Nanobody substitutions against an Aureimonas DUF465 protein

The target is a DUF465 domain-containing protein from an unclassified Aureimonas, and the sequence used may be just one domain of it. The site considered here spans two helical stretches and the short loop between them.

Target sequence: MADQEQASLRLQAARLRQEHTDFDAAIDAMERMGCDRLQIQRMKKKKLAVKDRLQDVEDQIIPDISA

Starting nanobody: QVQLVESGGGLVQAGDSLRLSCAASGLISNIKWMGWFRQAPGREREFVASITLGGGKFYGTDSVKGRFAISRDNAKNTMYLQMNSLKPEDTAVYYCAASVSLRGGGKENYWGQGTQVTVSS

Predicted structure:
């Protein structure tokens, strides 16, 4: 049970890290292209929410460095 | 040093589908990210969708996510945007963009010239 939960958390974290990276790339491109400021603001809020969720998930992960 | 060429735009009716292509050429070996933006008359540019080298997909709004599908053929260095259930609100010039990793860790972004999509009611 704990091993399945830890594997699920690690998968979830990997997905959230990818999503956060995609937000970063999109927001950088949006700013360079002169996109709608309201869309940029909404995207930045969504990126922060993803980062908060990622931190919450990562706080539950037991590091894979035990010998 | 990367050139992006969009194609596949046109005039369609509401409810129709359209597939956009973005072909990349030049020094393309390290394109890590590609995406679509659009700009309607009198509005600011809007992020639509992006895809990474690893296949991660991201959409700008829930409405786009339910109707549009981004894909990438890495062998052809071409990104596609399948647009289904098109609405007049999707009328815009669609631009493709790419991000390339430089030696030394920097990134450089490239943009295409755009392709017009017009959806009549």
């Amino acid at each position: 049970m704990a091993d399945q939960e830890q594997a699920s958390l690690r998968l979830q974290a990997a997905r959230l890290r990818q999503e956060h990276t995609d937000f970063d790339a999109a927001i950088d491109a949006m700013e360079r292209m002169g996109c709608d400021r309201l869309q940029i603001q909404r995207m930045k809020k969504k990126k922060l929410a993803v980062k908060d969720r990622l931190q919450d998930v990562e706080d539950q992960i037991i590091p894979d460095i035990s010998a | 040093q990367v050139q992006l060429v969009e194609s596949g735009g046109g005039l369609v009716q509401a409810g129709d589908s359209l597939r956009l292509s973005c072909a990349a050429s030049g020094l393309i070996s390290n394109i890590k990210w590609m995406g679509w933006f659009r700009q309607a008359p009198g509005r600011e540019r809007e992020f639509v969708a992006s895809i990474t080298l690893g296949g991660g997909k991201f959409y700008g709004t829930d409405s786009v996510k339910g109707r549009f599908a981004i894909s990438r053929d890495n062998a052809k260095n071409t990104m596609y945007l399948q647009m289904n259930s098109l609405k007049p609100e999707d009328t815009a010039v669609y631009y493709c963009a790419a991000s390339v990793s430089l030696r030394g860790g920097g990134k450089e972004n490239y943009w295409g010239q755009g392709t017009q999509v017009t959806v009549s009611s």

All structures and binding effects below come from computation, and none has been measured. Numbering runs sequentially along each chain, without an antibody scheme. Each step alters the baseline, the best design so far, and is compared with it. Residues belong to the nanobody unless identified as the target's.

Step 1. Problem: Describe the change in predicted affinity resulting from G to K at position 56 in CDR2. The starting design has no reliable placement on the target, so G56 has no known partners. Solution: Predicted affinity falls, and the substitution is dropped. The variant cannot be placed either. Losing glycine's flexibility may strain the loop, but no contacts support an explanation.

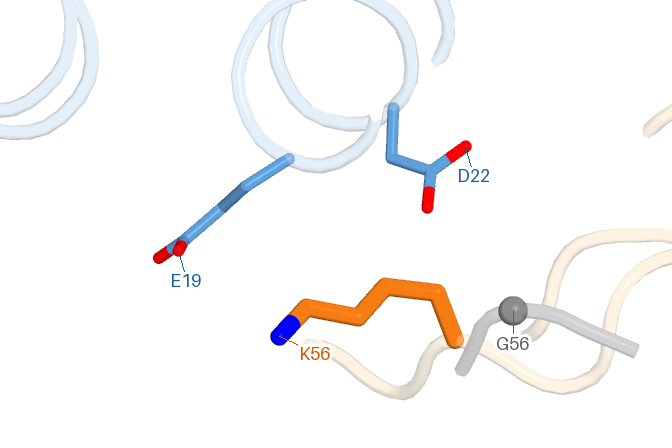
G to K at position 56 with target E19 and D22, the old side chain in gray, the new in orange and target residues in blue. Throughout, dashed lines are the polar contacts of just the one model drawn; a bond that most other predictions lack is treated as absent in the text.

Step 2. Problem: Should W to Y at position 33 in CDR1, where no contacts are established, be considered a gain-of-binding variant? Solution: No, predicted binding is neutral, and W33 stays. Exchanging one aromatic ring for another leaves the binding mode unresolved.

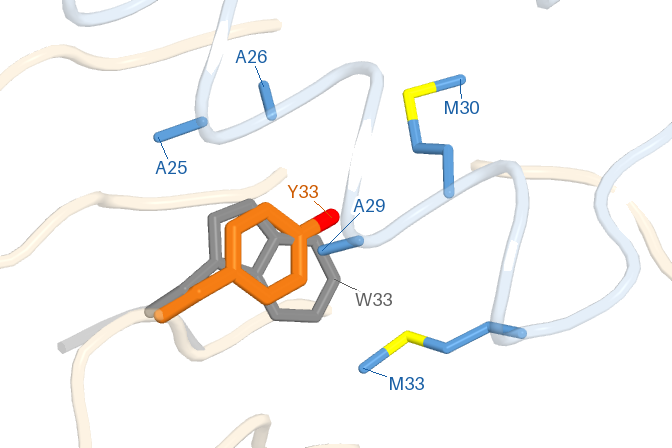
W to Y at position 33, the old binder overlaid on the new pose, with target A25, A26, A29, M30 and M33.

Step 3. Problem: Is there any binding benefit from W to K at position 33, again with no known partners for the tryptophan? Solution: None. It is a predicted liability and is set aside. A flexible, charged chain replaces a broad ring, but without a dependable model the cause is unclear.

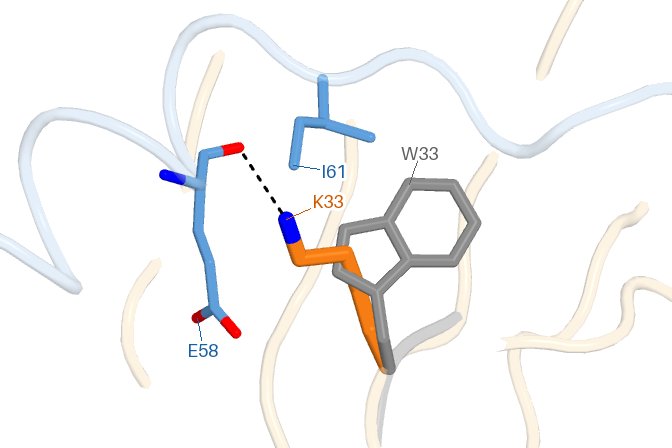
W to K at position 33, the old binder overlaid on the new pose, with target E58 and I61.

Step 4. Problem: Describe the change in predicted affinity resulting from W to E at the same CDR1 position, 33. Solution: Predicted affinity holds steady, and the baseline stands. Neither design settles on the target, so this is weak evidence that an interface would tolerate an acid here.

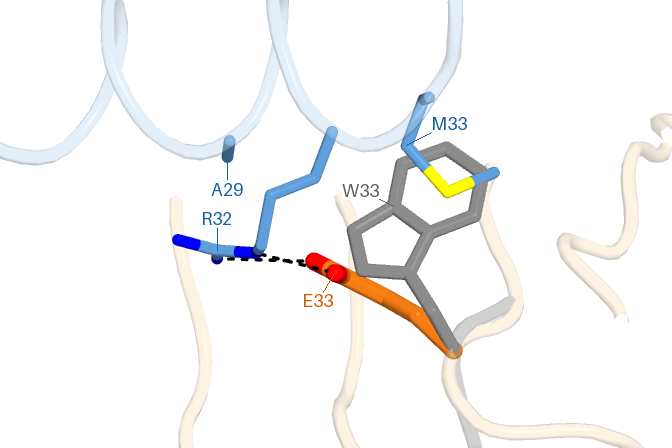
W to E at position 33, the old binder overlaid on the new pose, with target A29, R32 and M33.

Step 5. Problem: Should K to F at position 57 with F to D at position 58 be considered a gain-of-binding variant? Neither CDR2 residue has established contacts. Solution: No, modelled binding is neutral, and neither substitution is kept. Shifting the ring along by one position and replacing a positive charge with a negative one still yields no trustworthy complex.

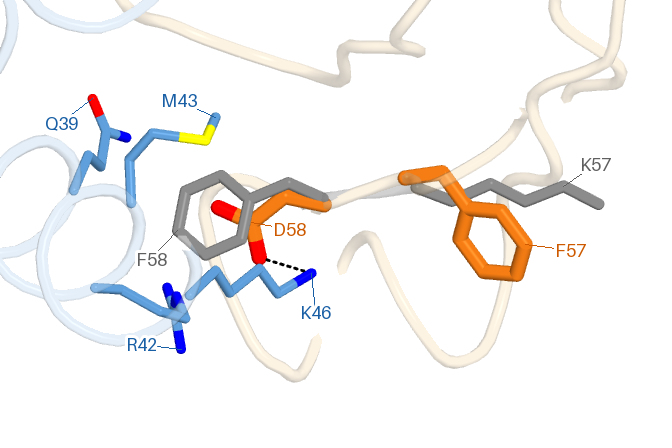
K to F at position 57 and F to D at position 58, the old binder overlaid on the new pose, with target Q39, R42, M43 and K46.

Step 6. Problem: Is there any binding benefit from T to H at position 52, a CDR2 residue with no known partner? Solution: No benefit and no harm are predicted, so T52 remains. The larger polar side chain does not give the nanobody a definite placement.

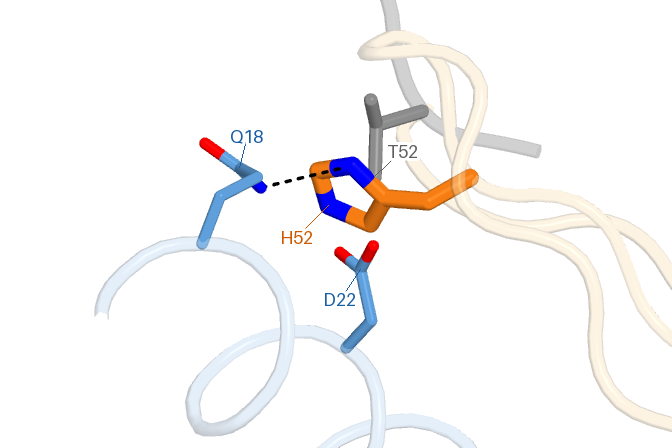
T to H at position 52, with target Q18 and D22.

Step 7. Problem: Describe the change in predicted affinity resulting from F to R at position 58, whose contacts in CDR2 are still undefined. Solution: Predicted affinity falls, and F58 is retained. A hydrophobic ring gives way to a positive charge, but the complex is too uncertain to show why that hurts.

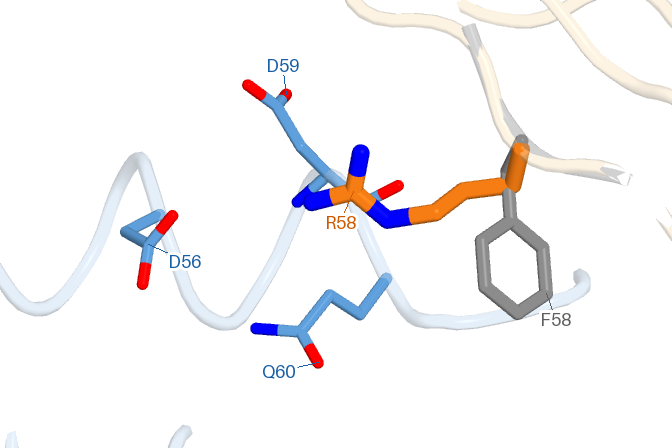
F to R at position 58, the old binder overlaid on the new pose, with target D56, D59 and Q60.

Step 8. Problem: Should N to Y at position 109 in CDR3, where the asparagine has no established contacts, be considered a gain-of-binding variant? Solution: Yes, it gains a great deal of predicted binding and becomes the baseline. The nanobody now has a credible placement, with Y109 hydrogen-bonding to target D28 and lying against target D28, A29 and R32. Tyrosine probably suits this patch because its ring covers the helix surface while its polar tip reaches the acid.

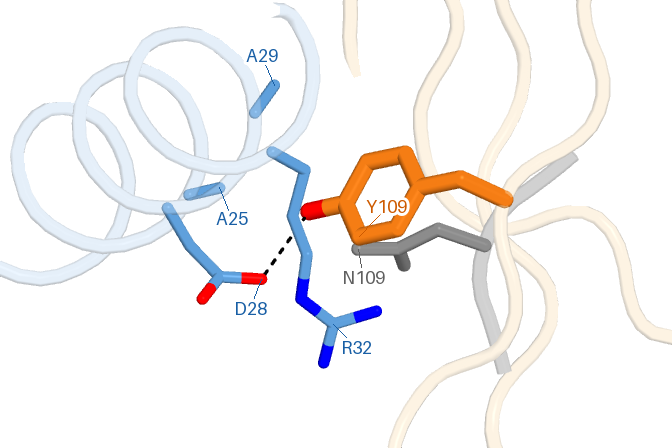
N to Y at position 109, with target A25, D28, A29 and R32.

Step 9. Problem: Is there any binding benefit from W to K at position 33 with Y to L at position 109? In the baseline, W33 rests on target A25 and A29, and Y109 engages target D28, A29 and R32. Solution: None. The pair is a large predicted liability and is discarded. The defined binding mode disappears. Both rings and the tyrosine hydroxyl go at once, so this step cannot apportion the loss.

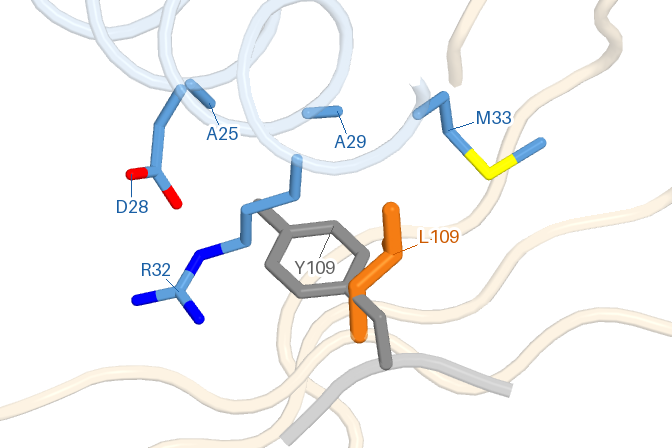
Y to L at position 109, with target A25, D28, A29, R32 and M33.

Step 10. Problem: Describe the change in predicted affinity resulting from Y to R at position 109, where tyrosine bonds to target D28 and also touches target A29 and R32. Solution: Predicted affinity falls sharply, and Y109 stays. R109 lies against target R32, bringing positive charges together, and makes no bond to target D28. Framework W111 also loses contact with target R32. Repulsion and the missing tyrosine interactions probably both contribute.

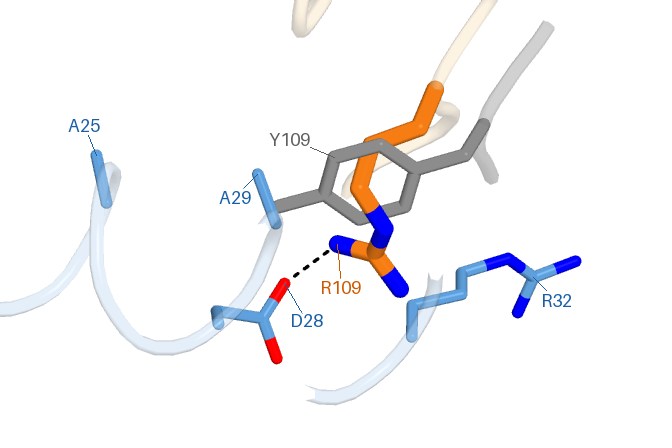
Y to R at position 109, with target A25, D28, A29 and R32.

Step 11. Problem: Should W to K at position 33, alone on the Y109 baseline, be considered a gain-of-binding variant? The tryptophan covers target A25 and A29. Solution: No, it loses much of its predicted binding and is rejected. The nanobody no longer docks convincingly. Alanines offer a lysine no charge partner, which may be why it substitutes so poorly. This substitution could by itself account for step 9, leaving the effect of L109 unknown.

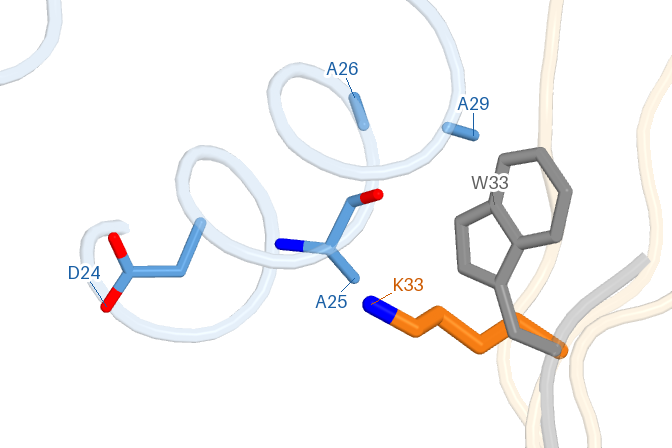
W to K at position 33, the variant overlaid on the earlier design's pose, with target D24, A25, A26 and A29.

Step 12. Problem: Is there any binding benefit from W to I at position 33 with F to H at position 58? W33 sits on target A25 and A29, and F58 on target D22, F23, A26 and M43. Solution: None. The pair is a predicted liability, and the baseline is unchanged. I33 touches target A25 and A26, while H58 keeps only target D22 and F23. Packing is also lost between R45 and target M33, Y109 and target D28, and W111 and target R32. The interface seems to loosen broadly, though neither substitution can be singled out.

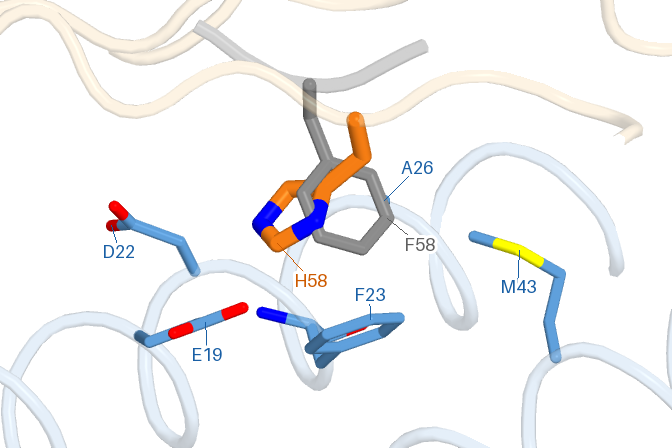
F to H at position 58, with target E19, D22, F23, A26 and M43.

Step 13. Problem: Describe the change in predicted affinity resulting from T to S at position 52, where threonine only grazes target D22. Solution: Predicted affinity holds steady, and T52 is kept. S52 hydrogen-bonds to target D22, while W111 comes away from target R32. The gain and the loss may cancel.

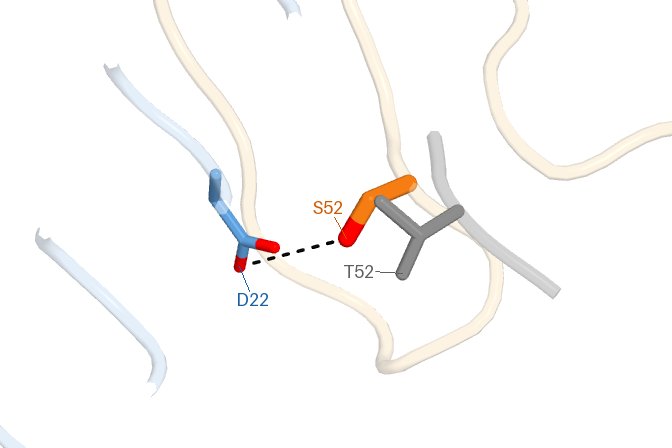
T to S at position 52, with target D22.

Step 14. Problem: Should K to P at position 107 in CDR3 be considered a gain-of-binding variant? The lysine lightly brushes target A25, D28 and R32. Solution: No, computed binding is neutral, so K107 stays. P107 just reaches target D28 and R32, the G60 backbone gains a hydrogen bond to target Q39, and W111 loses its contact with target R32. Such a marginal position probably contributes little in this baseline.

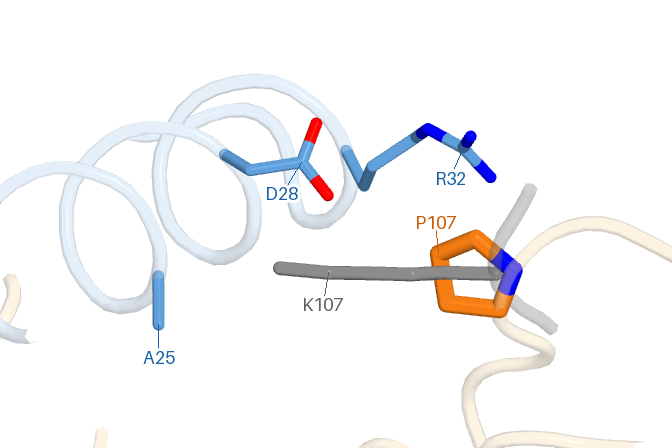
K to P at position 107, with target A25, D28 and R32.

Step 15. Problem: Is there any binding benefit from W to K at position 33 with T to A at position 52? W33 lies over target A25 and A29, and T52 skims target D22. Solution: None. The pair is a severe predicted liability and is not adopted. No reliable placement survives. K33 alone behaves similarly in step 11, so little can be inferred about A52 except that it offers no rescue.

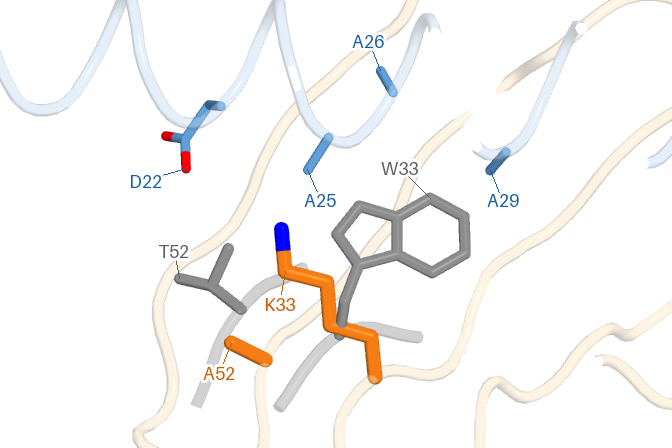
W to K at position 33 and T to A at position 52, with target D22, A25, A26 and A29.

Step 16. Problem: Describe the change in predicted affinity resulting from S to T at position 99, a CDR3 residue with no consistent target contact. Solution: Predicted affinity rises, and T99 joins the baseline. It makes only light contact with target D28, A29 and M33. Elsewhere, hydrogen bonds form from T52 to target D22, from R45 to the backbone of target G34, and from the G60 backbone to target Q39. Meanwhile F37 loses its packing on target A29, and R45 on target M33 and C35. The benefit may be indirect, with the branched side chain steadying CDR3 and adjusting how the nanobody sits.

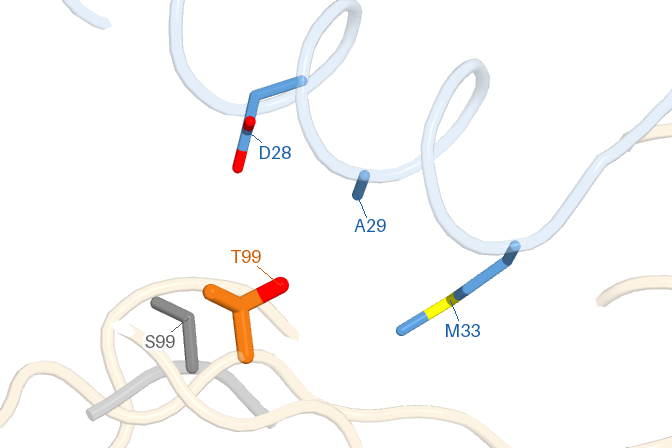
S to T at position 99, with target D28, A29 and M33.

Step 17. Problem: Should W to F at position 33 with F to L at position 58 be considered a gain-of-binding variant? W33 now covers target A25, A26, A29 and M33, and F58 meets target D22, F23, A26 and M43. Solution: Yes, it gains predicted binding, and both substitutions are carried forward. F33 keeps the target alanines, and L58 keeps target D22 and F23. F37 regains target A29, and R45 regains target M33 and C35 but loses its bond to target G34. A97 and Y109 both leave target M33. Smaller hydrophobic side chains may let the framework settle closer, but neither substitution can take the credit alone. H58 in step 12 has the same partners as L58, so those contacts do not explain the difference.

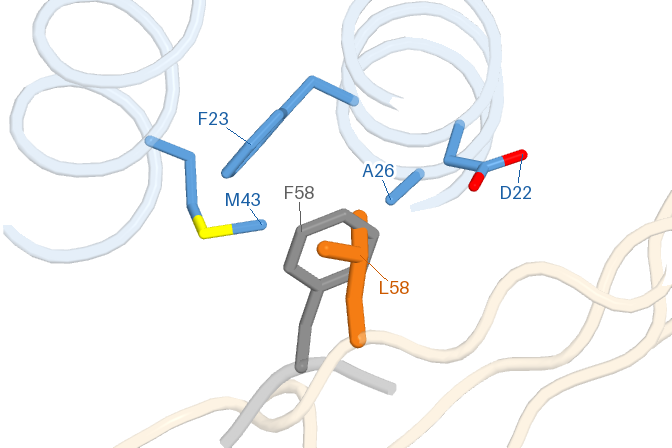
F to L at position 58, with target D22, F23, A26 and M43.

The best design overall carries F33, L58, T99 and Y109. Its predicted binding is far better than that of the start, and its interface is modelled with confidence.

Final nanobody: QVQLVESGGGLVQAGDSLRLSCAASGLISNIKFMGWFRQAPGREREFVASITLGGGKLYGTDSVKGRFAISRDNAKNTMYLQMNSLKPEDTAVYYCAATVSLRGGGKEYYWGQGTQVTVSS

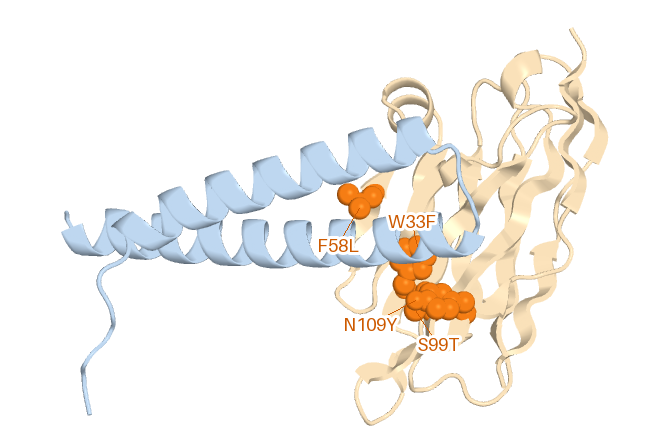
The whole final complex, with the target in pale blue, the binder in pale orange and side chains that differ from the start as orange spheres.

For this target, the predictions favor hydrophobic coverage of an alanine- and methionine-rich surface, with polar bonds to the acids alongside. The clearest preference is tyrosine at position 109, bonding to target D28 and packing on target R32. Position 33 appears to suit an aromatic ring over target A25, A26 and A29. Threonine is favored at 99, and leucine at 58, against target D22 and F23, does well when paired with F33.

The framework supplies much of the remaining modelled interface. F37, F47 and W111 between them cover target A26, A29, M30, M33, C35 and M43, while R45 bonds to the backbone of target M33 and D36. These positions are untested, as is E44, which sits near the like charge of target D36. A small hydroxyl side chain at 52 can bond to target D22. K107 ends in a salt bridge with target D28, although proline does about as well in an earlier baseline.

The predictions most strongly disfavor lysine at 33, over the target's alanines, and arginine at 109, beside target R32. They also weigh against pairing I33 with H58 and, on weaker evidence from designs with no settled placement, against K56 and R58.